# Side-chain chemistry at a nanobody interface with a YdaT family protein

A surface that mixes exposed hydrocarbon with charged groups poses a double problem: a binder must cover the nonpolar patches without stripping water from charges that it cannot pair. The largely helical site studied here, on the toxin YdaT family protein of Serratia fonticola, was of this kind. Nothing was measured in the laboratory, and all structures and effects on binding were computed.

Target sequence: MEFKHEELCAELEGWAAKAGWKLVTEKITAQHVARGGVLLKSLGGVTNADEFDRTLGYNKLFIQRSFREDSAVYRNKAKLLADAVLSALPAESREKLINPKSVNYLAAMAIRDFSVAITAVLLGCGDAAQKLNRVTDAVHALIPITQQLIS

Starting nanobody (VHH): QVQLQESGGGLVQPGGSLRLSCAASGDITSNTDFGWYRQAPGHQRELVAVKTGEDQSGYTESVKGRFTISRDNARKMVYLQMNSLKPEDTAVYYCNAEVYSGSFWDARADDYWGQGTQVTVSS

Predicted complex (target, then binder):
Amino acid sequence: MEFKHEELCAELEGWAAKAGWKLVTEKITAQHVARGGVLLKSLGGVTNADEFDRTLGYNKLFIQRSFREDSAVYRNKAKLLADAVLSALPAESREKLINPKSVNYLAAMAIRDFSVAITAVLLGCGDAAQKLNRVTDAVHALIPITQQLIS
Amino acid sequence: QVQLQESGGGLVQPGGSLRLSCAASGDITSNTDFGWYRQAPGHQRELVAVKTGEDQSGYTESVKGRFTISRDNARKMVYLQMNSLKPEDTAVYYCNAEVYSGSFWDARADDYWGQGTQVTVSS
């Protein structure tokens, strides 16, 4: 892998904080099962709500322990789940890990940051200047890529 | 509470076979996953094979096609059939049980380990 275990852990936890562990667990489970993995239990064959809730709880805890516990056993499990986690992550998070300097990732970030900042300016939000500074940072991240193409 | 005892390790020549056994006792449920792990000198303990409570089997890539995990519920035994053994397979092999309980918000797991059995593959 081109990224550190700790970087994947951080993206996973950030995603779960925004989207909730229920959604995160469902999406990682789907990716793991689709890849033929057996470490997480399939949710597609579950016939009642109590069984679904227990299965989801099992999968959630398995994922959380794999990425939160600092032991060789759980680091090994995290490696076995890593591809499923990468595939399940939002595209922005996945690109940040795989291609943090790619034109597509940096351009997407700049477009989003610009949209957010302009909205904050138009609405008179107190943090508009902070949001505009993020746009400046995003533009600065793109400049070296254009210079490499020309040089 | 779960207790695990491994047996069946030993010295074997490359290309040979061994069958490891793990006797399980105590509070085993349908949500109990069994696994075999191994640890070679100077290396971290790694997963070899897993047998889930739903009777699904999984293997680390280096042992696929050579090792088979199975369970006998009547005897409360878990087995690891190891064929085509290589010197790289030399390690202490540990039986593991993970007992899961609870629902989404209160899920918990308890881990249990055996004492290990030595497997040595020597040319």

Residues were numbered sequentially along each chain, not by an antibody scheme. In the starting model, the binder's third loop, CDR3, lay against the target's helices, flanked by CDR1, CDR2 and framework contacts. Each mutant of the binder was compared with its parent, the best design so far, and its changes were carried forward only if predicted binding improved.

## Phe104 to Met

Phe104 in CDR3 rested against target Trp21, Lys22, Leu56, Gly57 and Lys60, while its backbone hydrogen-bonded to Asp53 and Lys60. Methionine made a poorer predicted binder. It kept most of the packing but lost target Gly57 and the bonds to Asp53, suggesting that the flexible side chain held the loop less well.

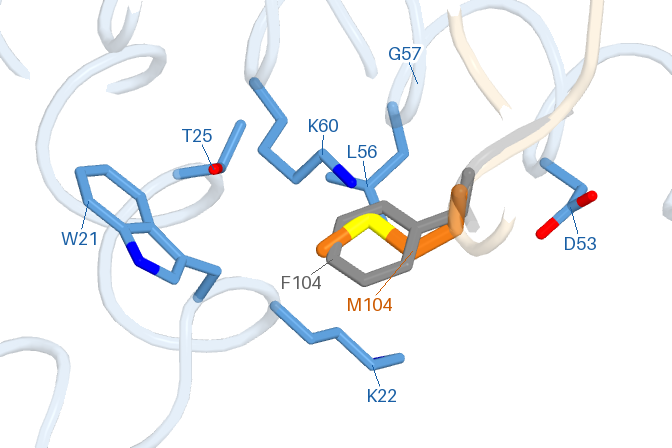
Phe104 to Met, with the old side chain in gray, the new in orange and target residues, including Trp21, Asp53 and Lys60, in blue. Only one of the repeated predictions is pictured each time, with dashes for its possible hydrogen bonds; a bond that most other predictions lack is treated as absent in the text.

## Ser103 to Ala

Ser103 in CDR3 hydrogen-bonded to target Asp53. With alanine, computed binding was essentially unchanged. The methyl group touched target Asp53 and Arg54, so the serine's hydrogen bond appeared dispensable.

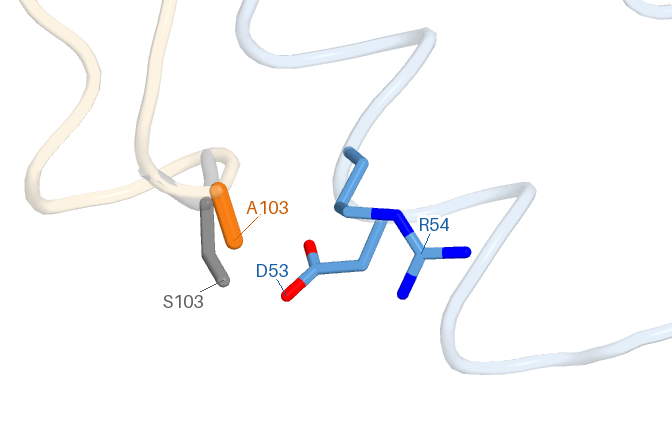
Ser103 to Ala beside target Asp53 and Arg54.

## Val50 to Trp and Ser103 to Arg

Val50 in CDR2, which scarcely reached target Val38 and Leu39, became tryptophan, and Ser103, the partner of target Asp53, became arginine. The modelled interface improved, and this mutant became the parent. Trp50 lay against target Leu39 and Leu80, and Arg103 against Asp53. The indole plausibly covered nonpolar surface beyond valine's reach, although this mutant alone could not apportion credit.

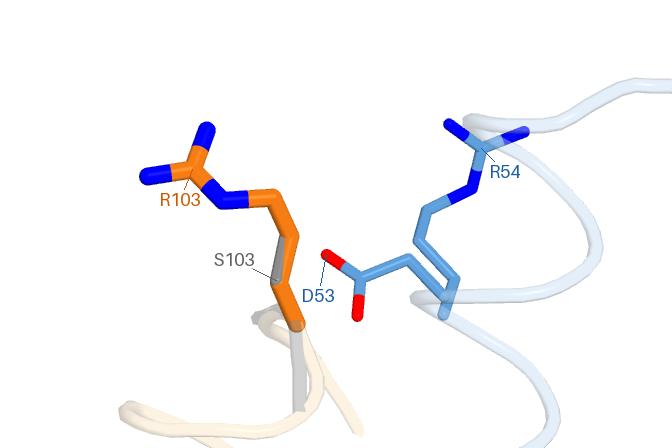
Ser103 to Arg beside target Asp53 and Arg54.

## Ser57 to Gln and Phe104 to Asp

Ser57 in CDR2 only grazed target Val38, whereas Phe104 occupied the patch around target Trp21 and Leu56. Changing both brought a large predicted loss. Gln57 remained peripheral, and Asp104 gave up the packing and backbone bonds. A carboxylate probably suited neither the nonpolar patch nor nearby target Asp53, though its effect was not isolated.

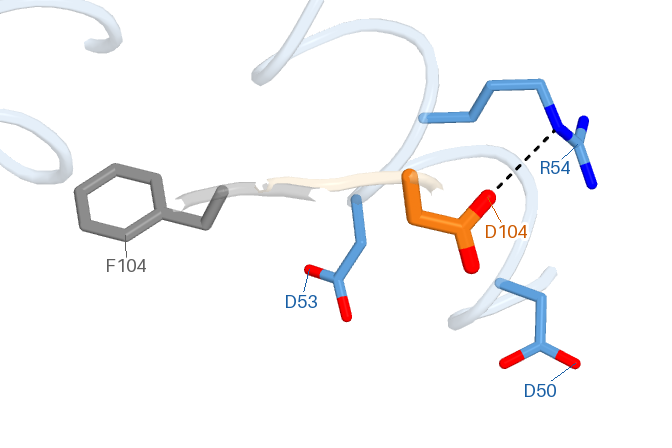
Phe104 to Asp near target Asp50, Asp53 and Arg54, with the old binder laid onto the new pose.

## Trp50 to Val and Arg103 to Gly

Trp50 had covered target Leu39 and Leu80, and Arg103 had leaned on target Asp53. Shortening them to valine and glycine left predicted binding about level. Neither new residue made more than glancing contact, so the contacts did not explain this tolerance.

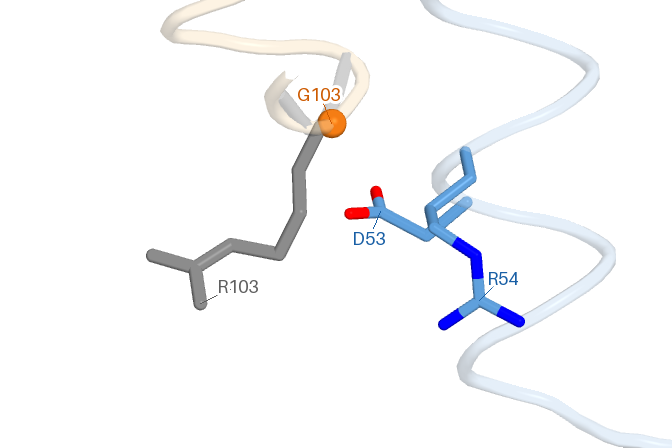
Arg103 to Gly beside target Asp53 and Arg54.

## Glu98 to Arg and Tyr100 to Glu

In the parent's CDR3, Glu98 formed a salt bridge with target Lys77, while Tyr100 lay on target Tyr58 and Leu61 and hydrogen-bonded to Arg65. Computed binding fell sharply when both were changed. The mutant could not be placed reliably on the target. Repulsion from target Lys77 and removal of the aromatic ring were both possible causes.

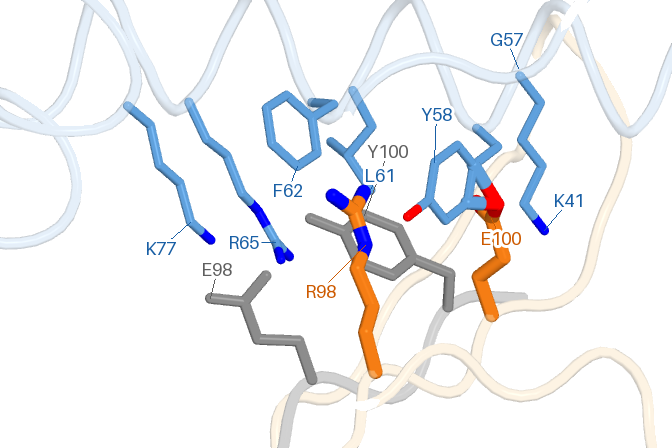
Glu98 to Arg and Tyr100 to Glu, with target Tyr58, Leu61, Arg65 and Lys77.

## Tyr100 to Phe

This change removed only the hydroxyl of Tyr100, which had bonded to target Arg65. The modelled interface deteriorated. The ring still touched target Tyr58 and Leu61 and added Phe62, while binder Glu98 gained links to target Arg65 and Tyr74. These gains apparently did not replace a ring able to hydrogen-bond.

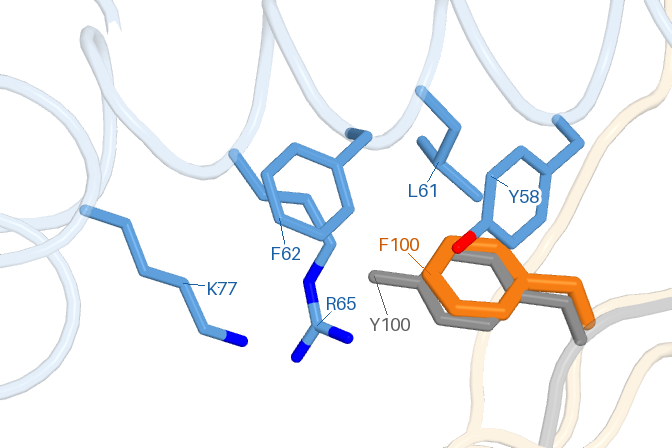
Tyr100 to Phe among target Tyr58, Leu61, Phe62 and Arg65.

## Trp50 to Val

Trp50, in contact with target Leu39 and Leu80, reverted to valine while Arg103 was retained. The result was a predicted loss. Valine hardly reached the target, and binder Asn31 lost its bond to target Lys41. This supported a contribution from the indole, although why glycine at 103 had offset its removal remained unclear.

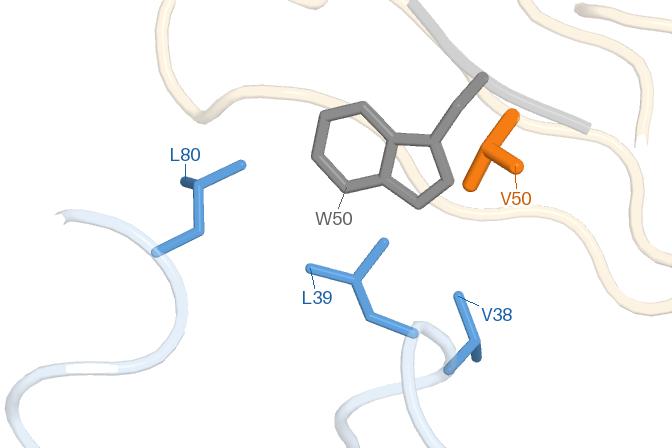
Trp50 to Val beside target Val38, Leu39 and Leu80.

## Asp111 to Gly

Asp111 in CDR3 made a salt bridge with target Arg65 and a hydrogen bond to Tyr74. The glycine mutant was a far poorer predicted binder. Gly111 made no lasting contact, and binder Ala109 no longer rested on target Arg65. The carboxylate probably anchored this end of the loop, which glycine may also have loosened.

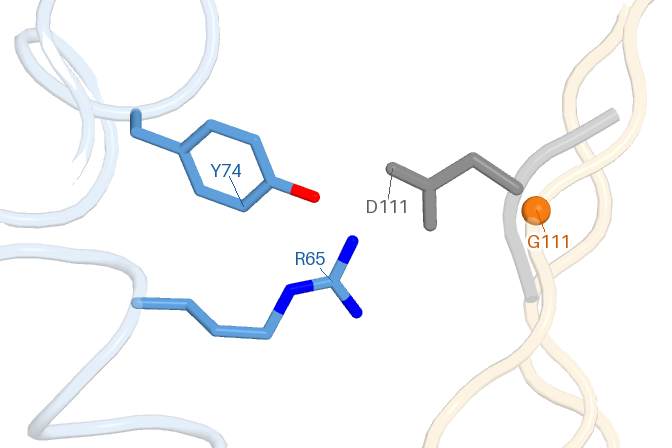
Asp111 to Gly beside target Arg65 and Tyr74.

## Gln56 to Ile and Tyr100 to Met

Gln56 in CDR2 touched target Val38, and Tyr100 engaged target Tyr58, Leu61 and Arg65. With both replaced, the modelled interface deteriorated markedly. The binder shifted, placing Ile56 on target Leu39 and Met100 on Tyr58, Leu61 and Phe62. Hydrogen bonds to target Lys41, Tyr58 and Arg65 disappeared, suggesting that the new contacts did not compensate for the disrupted polar network.

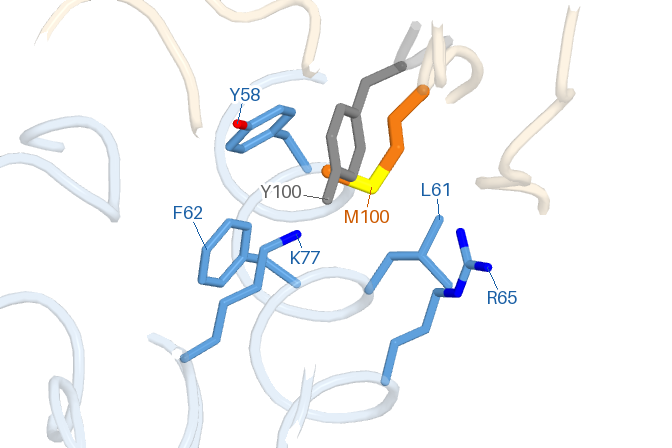
Tyr100 to Met among target Tyr58, Leu61, Phe62 and Arg65.

## Arg103 to Leu and Arg108 to Glu

Within CDR3, Arg103 lay against target Asp53, and Arg108 merely brushed target Leu61. The two changes drove computed binding steeply down. Leu103 touched target Asp53 and Arg54, and Glu108 stayed marginal, so local contacts explained little. A more negative loop may have been unfavorable near target Asp50 and Asp53.

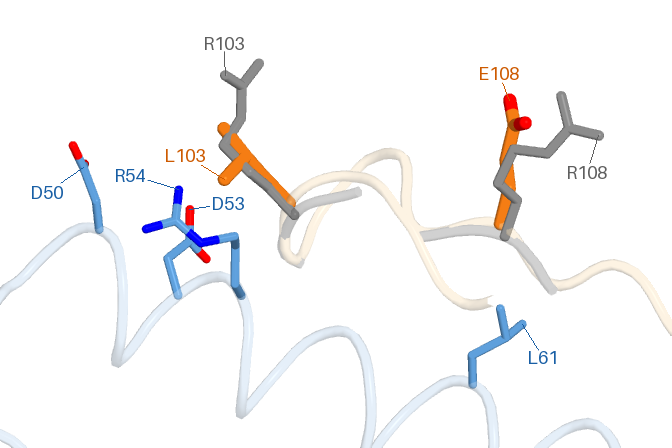
Arg103 to Leu and Arg108 to Glu, with target Asp50, Asp53, Arg54 and Leu61.

## Asn31 to Trp

Asn31 in CDR1 hydrogen-bonded to target Lys41. Tryptophan gave a predicted gain and joined Trp50 and Arg103 in the new parent. It spread across target Lys41, Arg54, Thr55 and Tyr58, while binder Glu54 gained a salt bridge to that lysine. The broad ring probably covered the hydrocarbon stems of the basic residues while leaving their charges accessible.

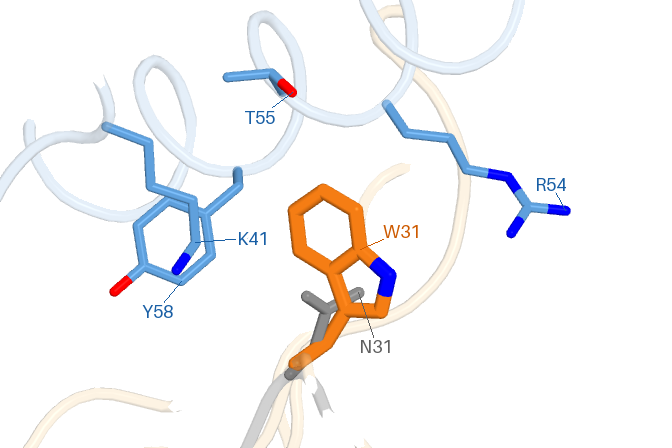
Asn31 to Trp among target Lys41, Arg54, Thr55 and Tyr58.

## Trp50 to Val in the presence of Trp31

Trp50, now touching target Val38, Leu39 and Leu80, was again replaced by valine. Computed binding went down. That packing largely vanished, as did the bond from binder Tyr100 to target Arg65, implying that Trp31 had not made the CDR2 indole redundant.

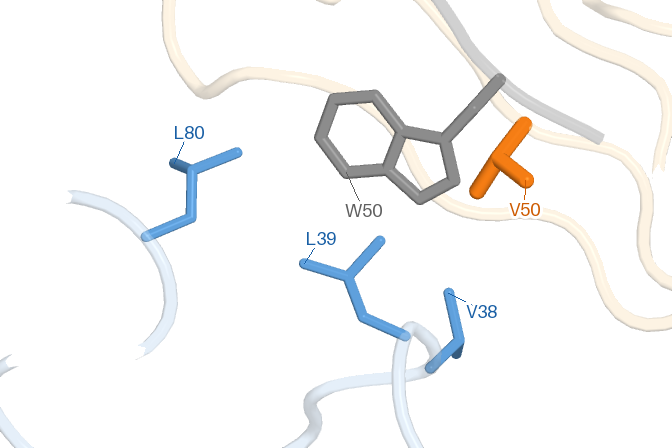
Trp50 to Val, with target Val38, Leu39 and Leu80.

## Phe104 to Leu

Phe104, seated between target Trp21, Lys22, Leu56, Gly57 and Lys60, was changed to leucine. Predicted binding held roughly steady, and the parent kept phenylalanine. Leucine lost target Trp21 and Gly57 but, unlike methionine, preserved the main-chain bond with Asp53. A hydrophobic shape compatible with that bond thus seemed more important than aromaticity.

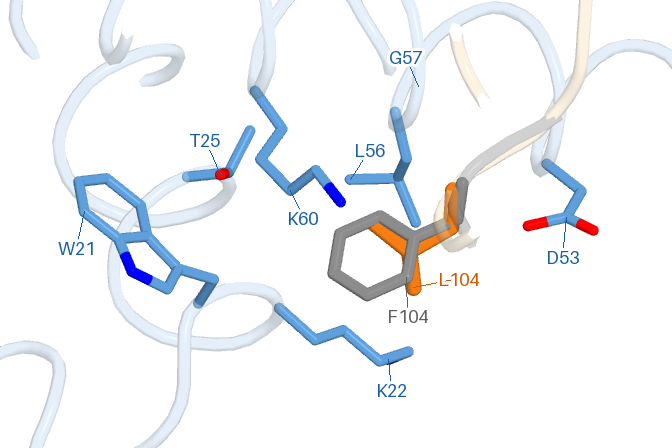
Phe104 to Leu among target Trp21, Lys22, Asp53, Leu56 and Lys60.

## Thr52 to Ile and Phe104 to Met

Thr52 in CDR2 sat at the fringe of target Val38, while Phe104 held its patch beside target Trp21. The double mutant was a poorer predicted binder. Ile52 reached target Leu39 and Lys41, but binder Glu54 lost its salt bridge, and Met104 again lacked the backbone bond to target Asp53. Methionine alone had been unfavorable, so the isoleucine's effect remained uncertain.

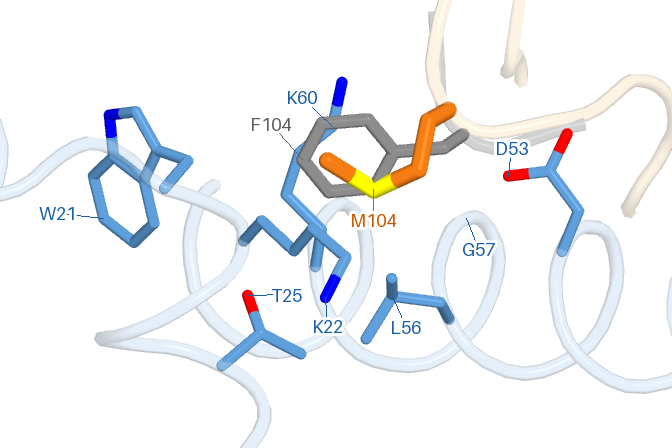
Phe104 to Met among target Trp21, Asp53, Leu56 and Lys60.

## Glu98 to Asn and Asp111 to Lys

Glu98 and Asp111 were paired with target Lys77 and Arg65, respectively. Replacing both acids produced a large predicted loss. Asn98 found no stable partner, and Lys111 bonded to target Tyr74 without the salt bridge. As with glycine, removing the acid at 111 could have sufficed, and a positive charge near target Arg65 may have added repulsion.

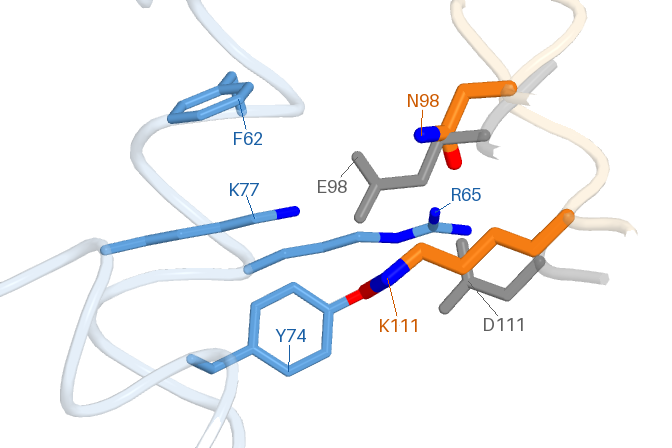
Asp111 to Lys and Glu98 to Asn, with target Phe62, Arg65, Tyr74 and Lys77.

## Phe104 to Gln and Ala109 to Pro

Phe104 covered the patch around target Leu56, and Ala109, also in CDR3, touched target Arg65. Computed binding dropped far below that of the parent, and no dependable binding geometry emerged. A polar amide may have suited the patch poorly, or proline may have distorted the loop.

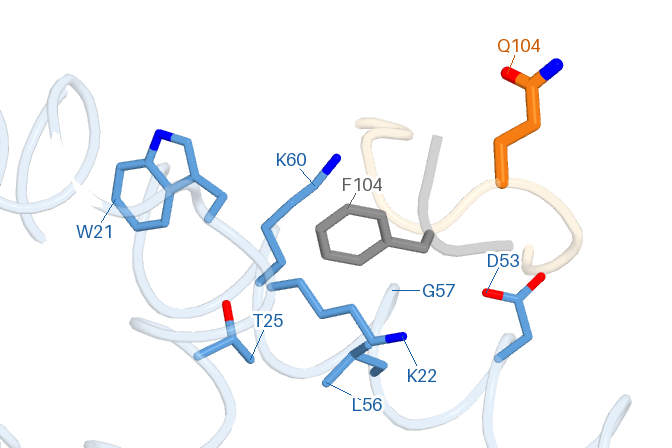
Phe104 to Gln near target Trp21, Leu56 and Lys60, with the mutant laid onto the parent's pose.

## Glu98 to Tyr

Glu98, the salt-bridge partner of target Lys77, was changed alone to tyrosine. The modelled interface improved, and the change was kept. Tyr98 lay against target Tyr58 and Phe62. Binder Tyr100 traded its bond to target Arg65 for one to the Arg54 backbone, and binder Asp33 gained a salt bridge with target Lys41. Aromatic packing and these adjustments apparently outweighed the lost ion pair.

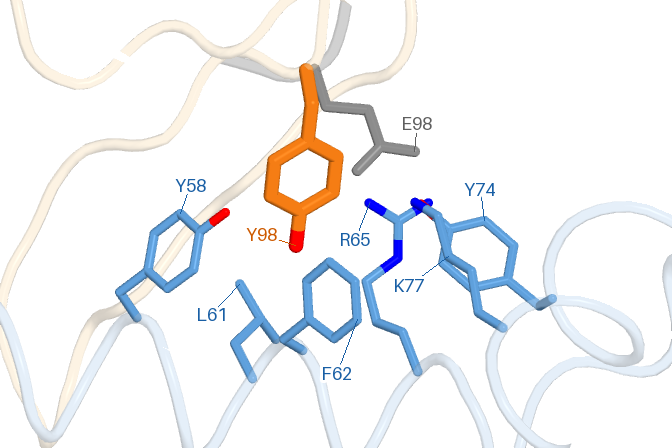
Glu98 to Tyr among target Tyr58, Phe62 and Lys77.

## Asn31 to Trp, Val50 to Trp, Glu98 to Tyr and Ser103 to Arg

The best design combined these four changes. It was a far better predicted binder than the starting nanobody, and its interface was modelled with confidence.

Final sequence: QVQLQESGGGLVQPGGSLRLSCAASGDITSWTDFGWYRQAPGHQRELVAWKTGEDQSGYTESVKGRFTISRDNARKMVYLQMNSLKPEDTAVYYCNAYVYSGRFWDARADDYWGQGTQVTVSS

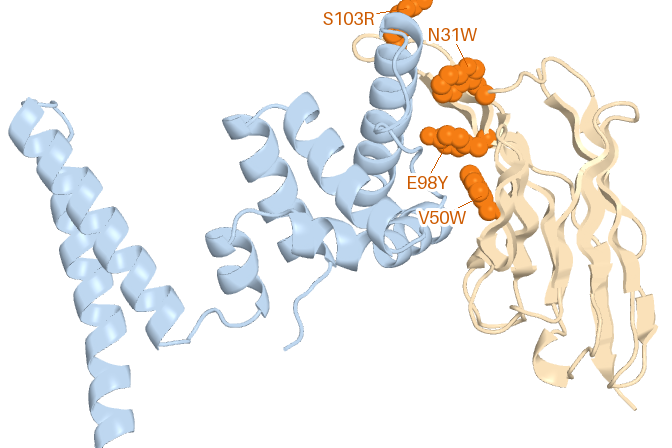
The final complex, with the target in pale blue, the binder in pale orange and side chains that differ from the start as orange spheres.

Overall, the predictions favored large aromatic side chains over the target's exposed hydrocarbon: binder Trp31 between target Lys41 and Tyr58, Trp50 on target Leu39, and Tyr98 on target Tyr58 and Phe62. They also favored a hydrogen-bonding tyrosine at binder position 100, an acid at 111 facing target Arg65 and Tyr74, and phenylalanine or leucine at 104 with its backbone bonded to target Asp53. Position 103 was more permissive, and although its arginine finally paired with target Asp50, no benefit from it was isolated.

The predictions disfavored methionine at 104, removal of the Tyr100 hydroxyl or Asp111 carboxylate, and valine at 50 alongside Arg103. Polar residues at 104 and charge reversals in CDR3 also accompanied large predicted losses, although these were tested only in combination with other changes.